Substitutions in a minibinder against ribonuclease Z

The target is ribonuclease Z from Lutibacter sp., possibly just one domain of it: MKITKTDNYLLIKPNGGSITEFVEKLIKEEKLIKENNLILDISEKFNTDFLNLNVFLPLNKQHKQNGTSFVIIFNNAFEEDLLDELDIVPTLTEAIDIIEMDNISRDLGF

The starting binder is: DLVEKFVEVIEYFAEKFKGDESFREFLEEILEEAEEVDEEEDDDGDDDEDDEESKAEFERLLSILKSMKQHFSGPQRKAVKILIKFLEKLIKQ

Every structure and outcome here is a computed prediction, not a measurement.

1. K78->R/K81->R alters the binder's helix 4, where K78 bridges target D87 and D102 and K81 hydrogen-bonds to the target's L83 backbone. Is predicted binding better than in the parent, the best design so far? No, it is worse. R78 keeps D102 but cedes D87 to R81, and both arginines approach target K64, which may repel them.

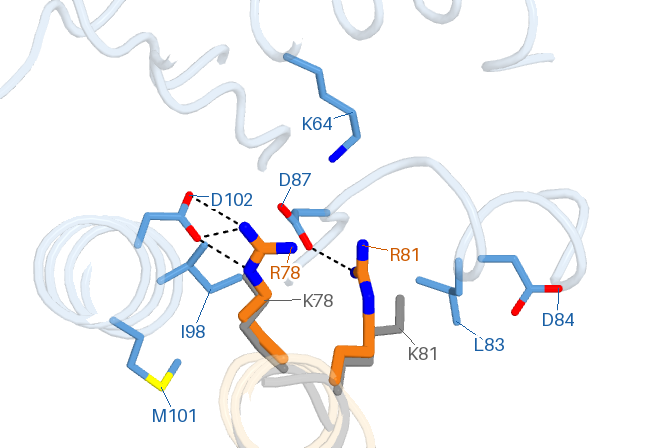
K78->R/K81->R near target K64, D87 and D102, with old side chains gray, new ones orange and target residues blue. The close-ups each come from a single predicted structure, whose polar contacts are dashed; the text counts only contacts that most of the models share.

2. In helix 4, I82 touches target M101 and S105, and K89 touches target F110. Does I82->L/K89->T weaken predicted binding? No, it is about the same, so the parent stays. L82 shifts to target I104 and S105, and T89 still reaches F110, suggesting some latitude at both sites.

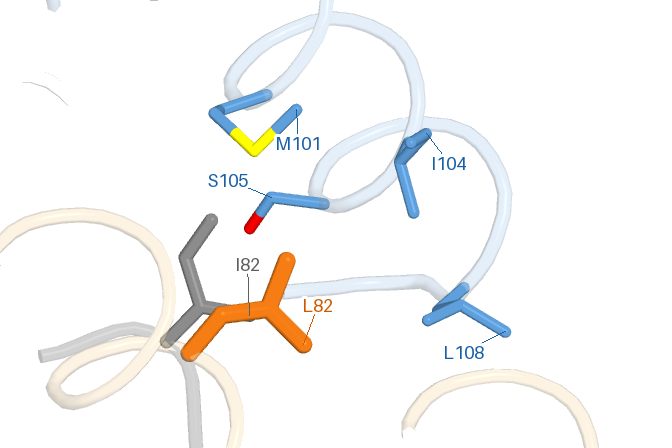
I82->L beside target M101, I104 and S105.

3. F17 in helix 1 lies against target M101, while R77 in helix 4 touches target L83 and bridges D84. True or false: F17->E/R77->K favors predicted binding? False; it is essentially unaffected. E17 retains M101 but nears the like-charged target D97, and K77 has no lasting partner. New contacts, from binder F13 to target I104 and binder A79 to M101, may compensate.

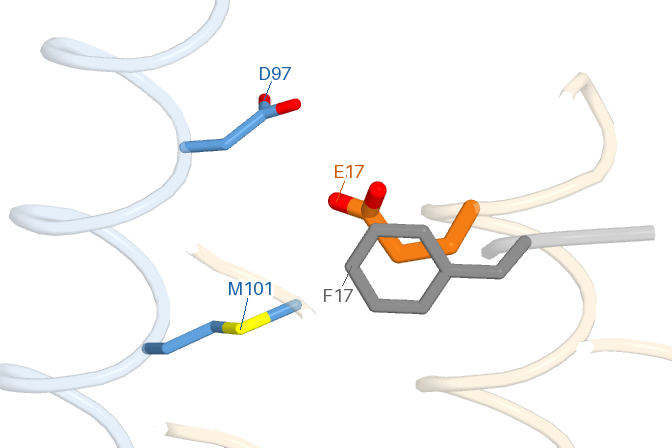
F17->E beside target D97 and M101.

4. P75->N/F86->Y replaces helix 4 residues that touch target E94, D97 and I98, and target L108 and F110, respectively. On a budget covering only predicted improvements, does it qualify? It doesn't; binding goes down. N75 hydrogen-bonds to D97 but leaves E94, Y86 leaves L108, and binder K16 loses its bridge to target E100. These losses apparently outweigh the new bond.

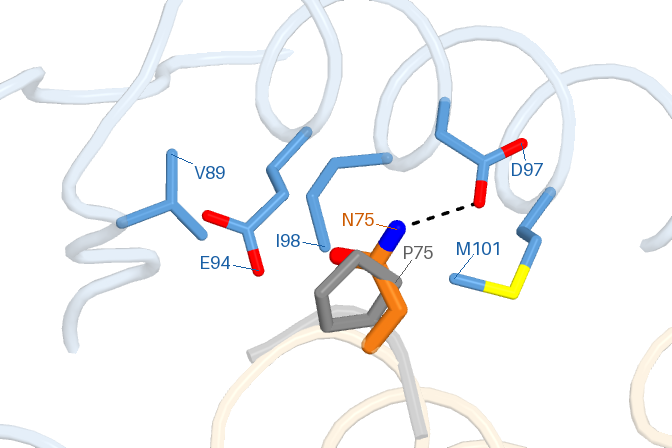
P75->N among target E94, D97, I98 and M101.

5. I82->H/F86->W changes the side chains facing target M101 and S105, and target L108 and F110. How does this mutant compare with the parent? It is predicted to bind about as well. H82 hydrogen-bonds to target D102 and S105, and W86 keeps both hydrophobic partners. Losing the bridge from binder R77 to target D84 may offset any gain.

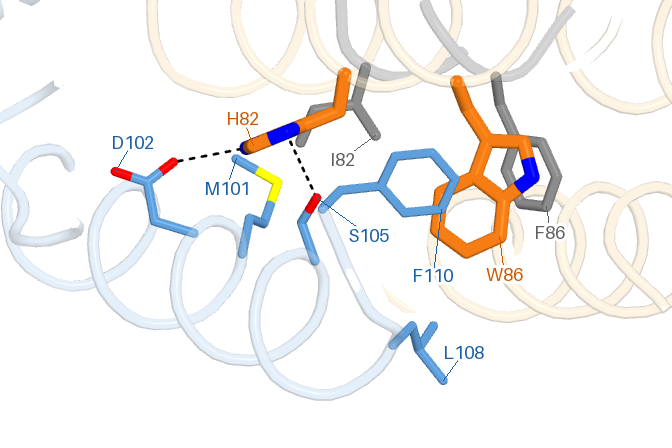
I82->H/F86->W near target D102, S105, L108 and F110.

6. Binder D42, in helix 2, and D46, in a loop, have no consistent target contacts. Is predicted binding better after D42->E/D46->G, or not? Not better; it is roughly unchanged. The new residues also stay clear of the target, which probably explains why.

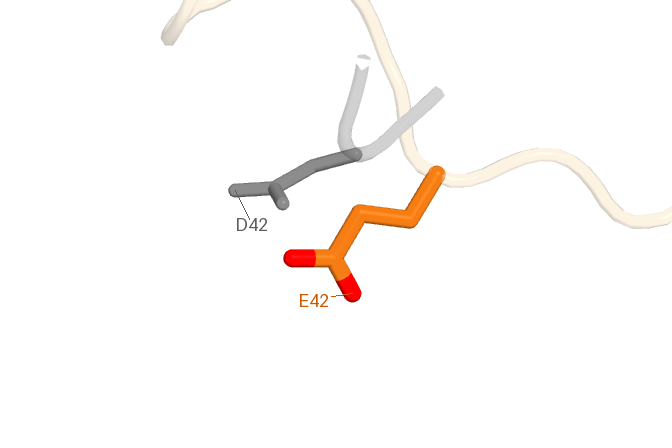
D42->E, with no target residue near enough to draw.

7. R77->I/A79->L replaces the helix 4 partner of target L83 and D84, and an alanine that grazes target M101. Does it make a weaker binder? Yes, far weaker in the prediction. I77 only brushes L83, and L79 adds little at M101. Since mutant 3 tolerates lysine without a salt bridge, positive charge at 77 may matter more than that particular bond, though L79 could share the blame.

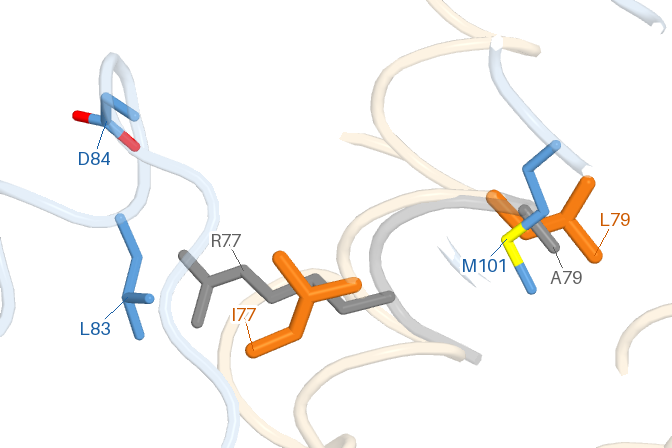
R77->I/A79->L near target L83, D84 and M101.

8. Binder K81 bonds to the target's L83 backbone, and K89 rests against target F110. True or false: K81->F/K89->V favors predicted binding? False; little changes. F81 finds no regular partner, while V89 keeps F110. The backbone bond seems dispensable, and nonpolar contact may suffice at 89.

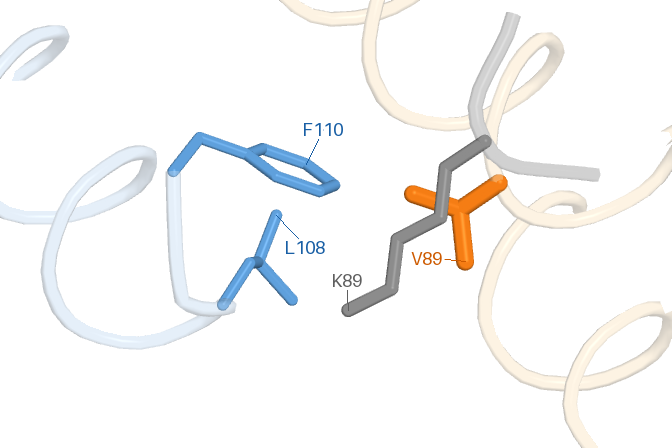
K89->V near target L108 and F110.

9. D1->S/Q76->N alters the binder's N-terminus and a helix 4 residue, neither in sustained contact with the target. Does it qualify as a predicted improvement? It qualifies; binding goes up, and this mutant becomes the parent. Neither new residue engages the target, so the contacts leave the gain unexplained.

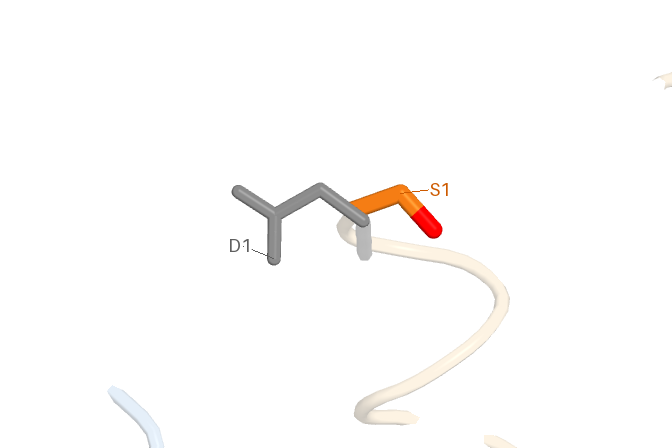
D1->S, with the old binder laid onto the new pose and no target residue near enough to draw.

10. In helix 1, F13 and K16 both touch target M101, and K16 bridges target D97 and E100. How does F13->H/K16->R bind compared with the parent? More weakly, by prediction. R16 keeps both bridges but leaves M101, which now meets the more polar H13. Poorer hydrophobic cover of that methionine is a plausible cause.

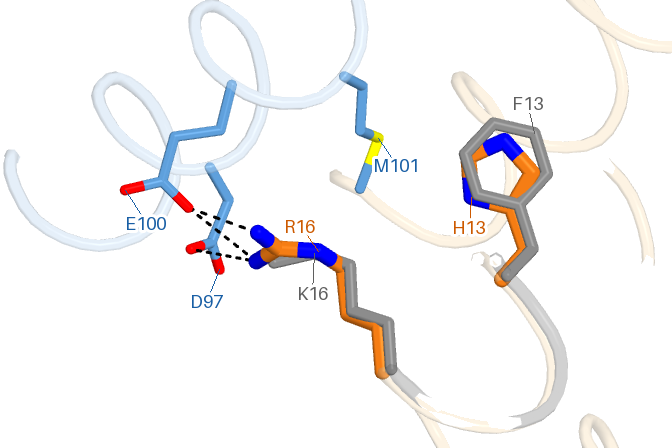
F13->H/K16->R beside target D97, E100 and M101.

11. Binder K78 lies along target I98 and M101 while bridging D87 and D102, and K89 touches target F110. Is predicted binding better after K78->F/K89->E? No, it is much worse. The mutant cannot be placed reliably on the target, so its contacts are unknown. Removing two positive charges and adding a negative one probably suits this acidic surface poorly.

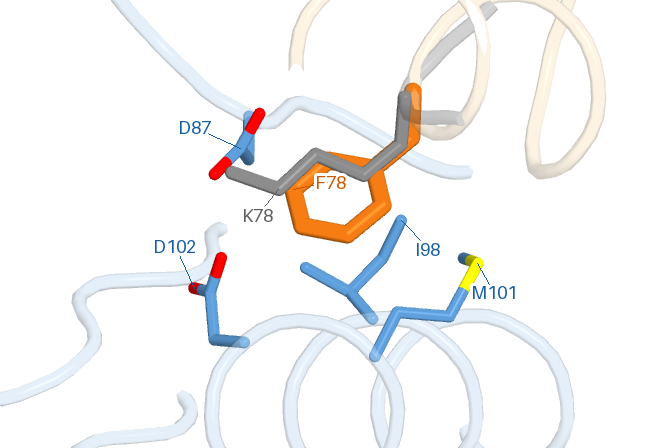
K78->F, laid onto the earlier design's pose, among target D87, I98, M101 and D102.

12. K78->Q/F86->M replaces the lysine between target D87 and D102 and a ring touching target F110. Does it weaken predicted binding? Yes. M86 reaches target L108 as well as F110, but Q78 offers D102 only a hydrogen bond and loses D87. Binder K69 and R77 also release target D84. The lost charge pairs likely drive the decline.

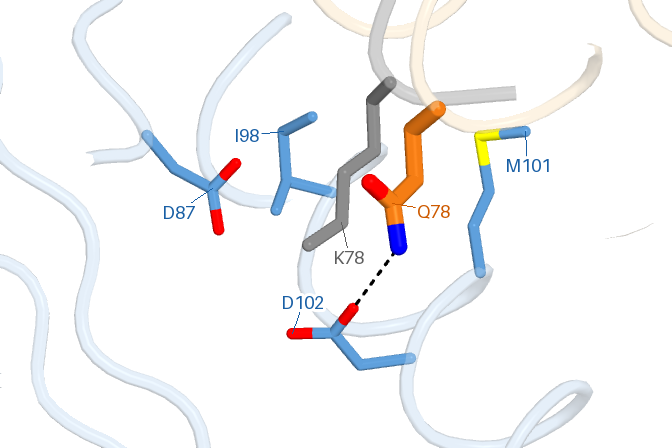
Q78 replaces K78 among target D87, I98, M101 and D102.

13. Y12 in helix 1 hydrogen-bonds to target E100 and touches I104, while F86 meets target F110. True or false: Y12->F/F86->M favors predicted binding? True, and it becomes the parent. F12 lies against E100 and I104, and M86 keeps F110, so the hydroxyl appears unnecessary. Neither substitution can claim the gain alone, but M86's presence here points to Q78 as the trouble in mutant 12.

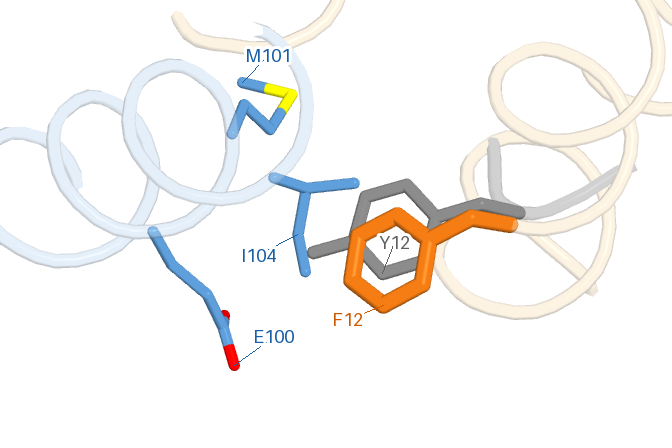
Y12->F near target E100, M101 and I104.

14. In helix 4, K85 has no stable target partner and M86 touches target F110. Would K85->N/M86->A earn a place in a budget for predicted improvements? It would; binding rises, and both substitutions carry forward. N85 grazes F110 and A86 still touches it. Binder F6 and V9 now reach F110 too, and V9 meets target L108. The smaller alanine may let F110 settle against helix 1.

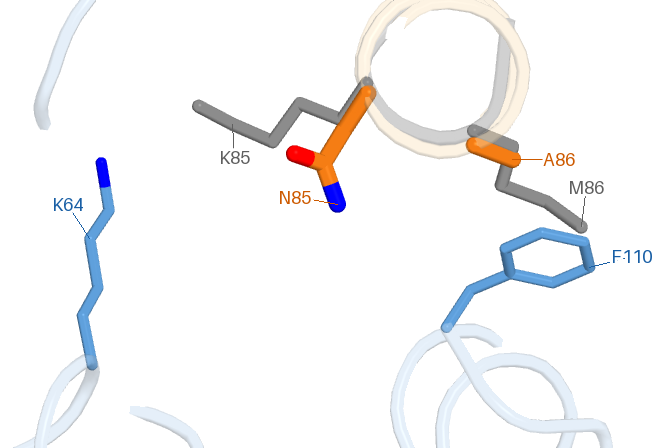
K85->N/M86->A near target K64 and F110.

15. Binder F13 lies against target M101, which A79 only skims. How does F13->Y/A79->P compare with the parent? It is expected to bind more weakly. Y13 hydrogen-bonds to the M101 backbone and P79 touches that residue, but binder F12 loses target E100 and P75 loses target E94. Proline may distort helix 4, or position 13 may dislike polarity, as mutant 10 also hints.

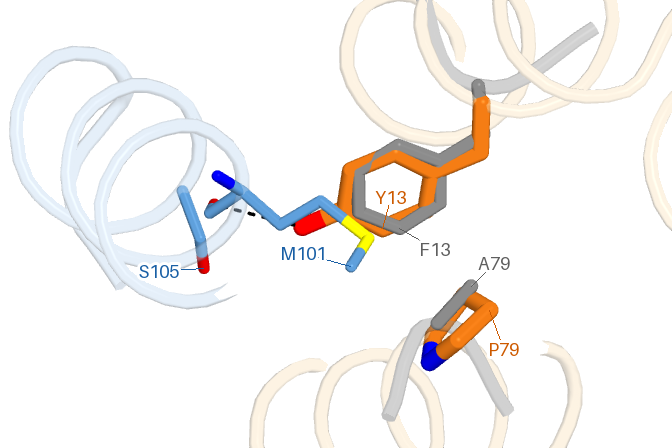
F13->Y/A79->P near target M101 and S105.

16. R77->Q/A86->V changes the binder's contacts with target L83 and D84, and with target F110. Is predicted binding better, or not? Not; it is far worse. Q77 loses D84 and scarcely meets L83. V86 keeps F110, but binder F6 loses it and V9 loses target L108. A neutral 77 again looks costly, and the branched valine may add to the damage.

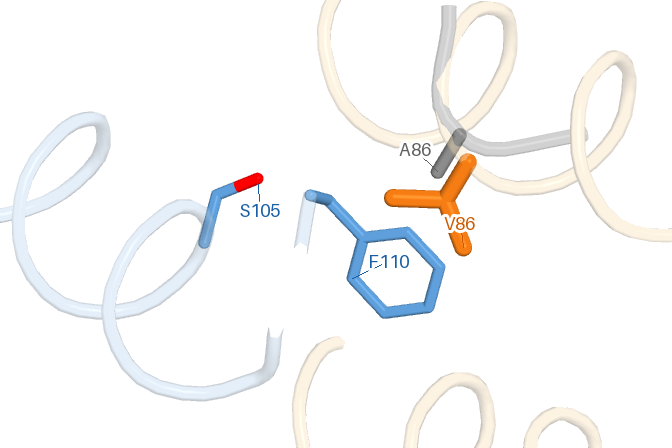
A86->V near target S105 and F110.

17. In helix 1, V9 touches target L108 and F110, and F12 touches target E100 and I104. Does V9->M/F12->R make a weaker binder? No, predicted binding is about level, and the parent stays. M9 adds target S105, while R12 keeps I104 but leaves E100. The gain and loss may cancel.

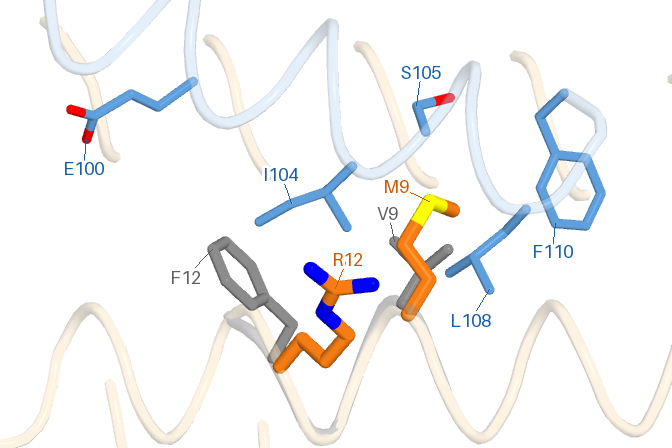
V9->M/F12->R along target E100, I104, S105, L108 and F110.

18. Binder K78 bridges target D87 and D102, and I82 rests on target M101. True or false: K78->H/I82->Y favors predicted binding? False; it strongly disfavors it. H78 hydrogen-bonds to both aspartates, and Y82 leaves M101 for target D102, S105 and F110. A largely neutral histidine is probably a poor substitute for lysine's charge, though the bulky tyrosine may contribute.

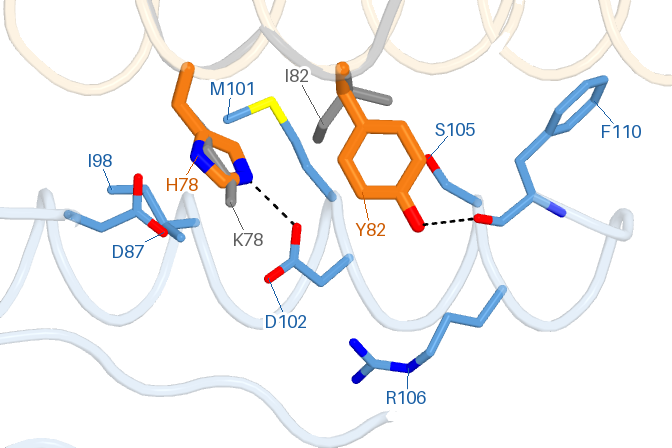
K78->H/I82->Y among target D87, M101, D102, S105 and F110.

The best design is mutant 14, which carries D1->S/Y12->F/Q76->N/K85->N/F86->A. Its modelled interface is confident, and it is predicted to bind far better than the start: SLVEKFVEVIEFFAEKFKGDESFREFLEEILEEAEEVDEEEDDDGDDDEDDEESKAEFERLLSILKSMKQHFSGPNRKAVKILINALEKLIKQ

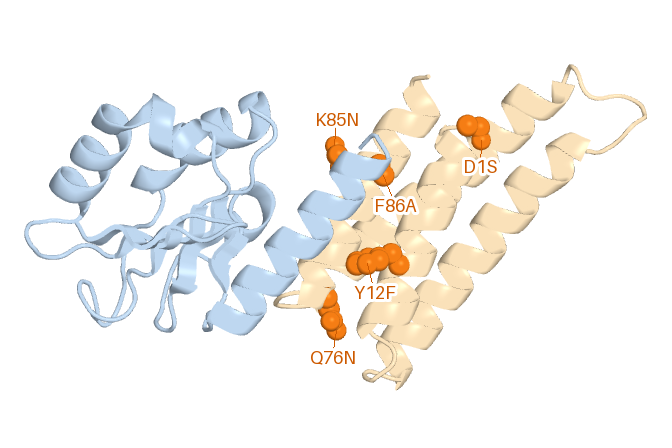
The final complex, with the target pale blue, the binder pale orange and side chains that differ from the start as orange spheres.

The predictions favor a binder that meets this target's acidic residues with positive charge and covers its hydrophobic ones, chiefly from helices 1 and 4. Binder K78 spans target D87 and D102, and every mutant replacing it fares worse, even with arginine. Position 77, near target D84, appears to need arginine or lysine, while K16 pairs with target D97 and E100.

On the hydrophobic side, the predictions favor binder F13 against target M101, F12 against I104, and P75 beside E94 and D97. A small residue at 86 accompanies fuller cover of target L108 and F110 by binder F6 and V9. Positions 9, 17, 81, 82 and 89 tolerate some variety.

The changes to avoid appear to be removing the charge at 77 or 78, polar rings at 13, and leucine or proline at 79. Extra hydrogen bonds are no guarantee of a predicted gain. Because all substitutions come in pairs, each single-position preference remains an inference.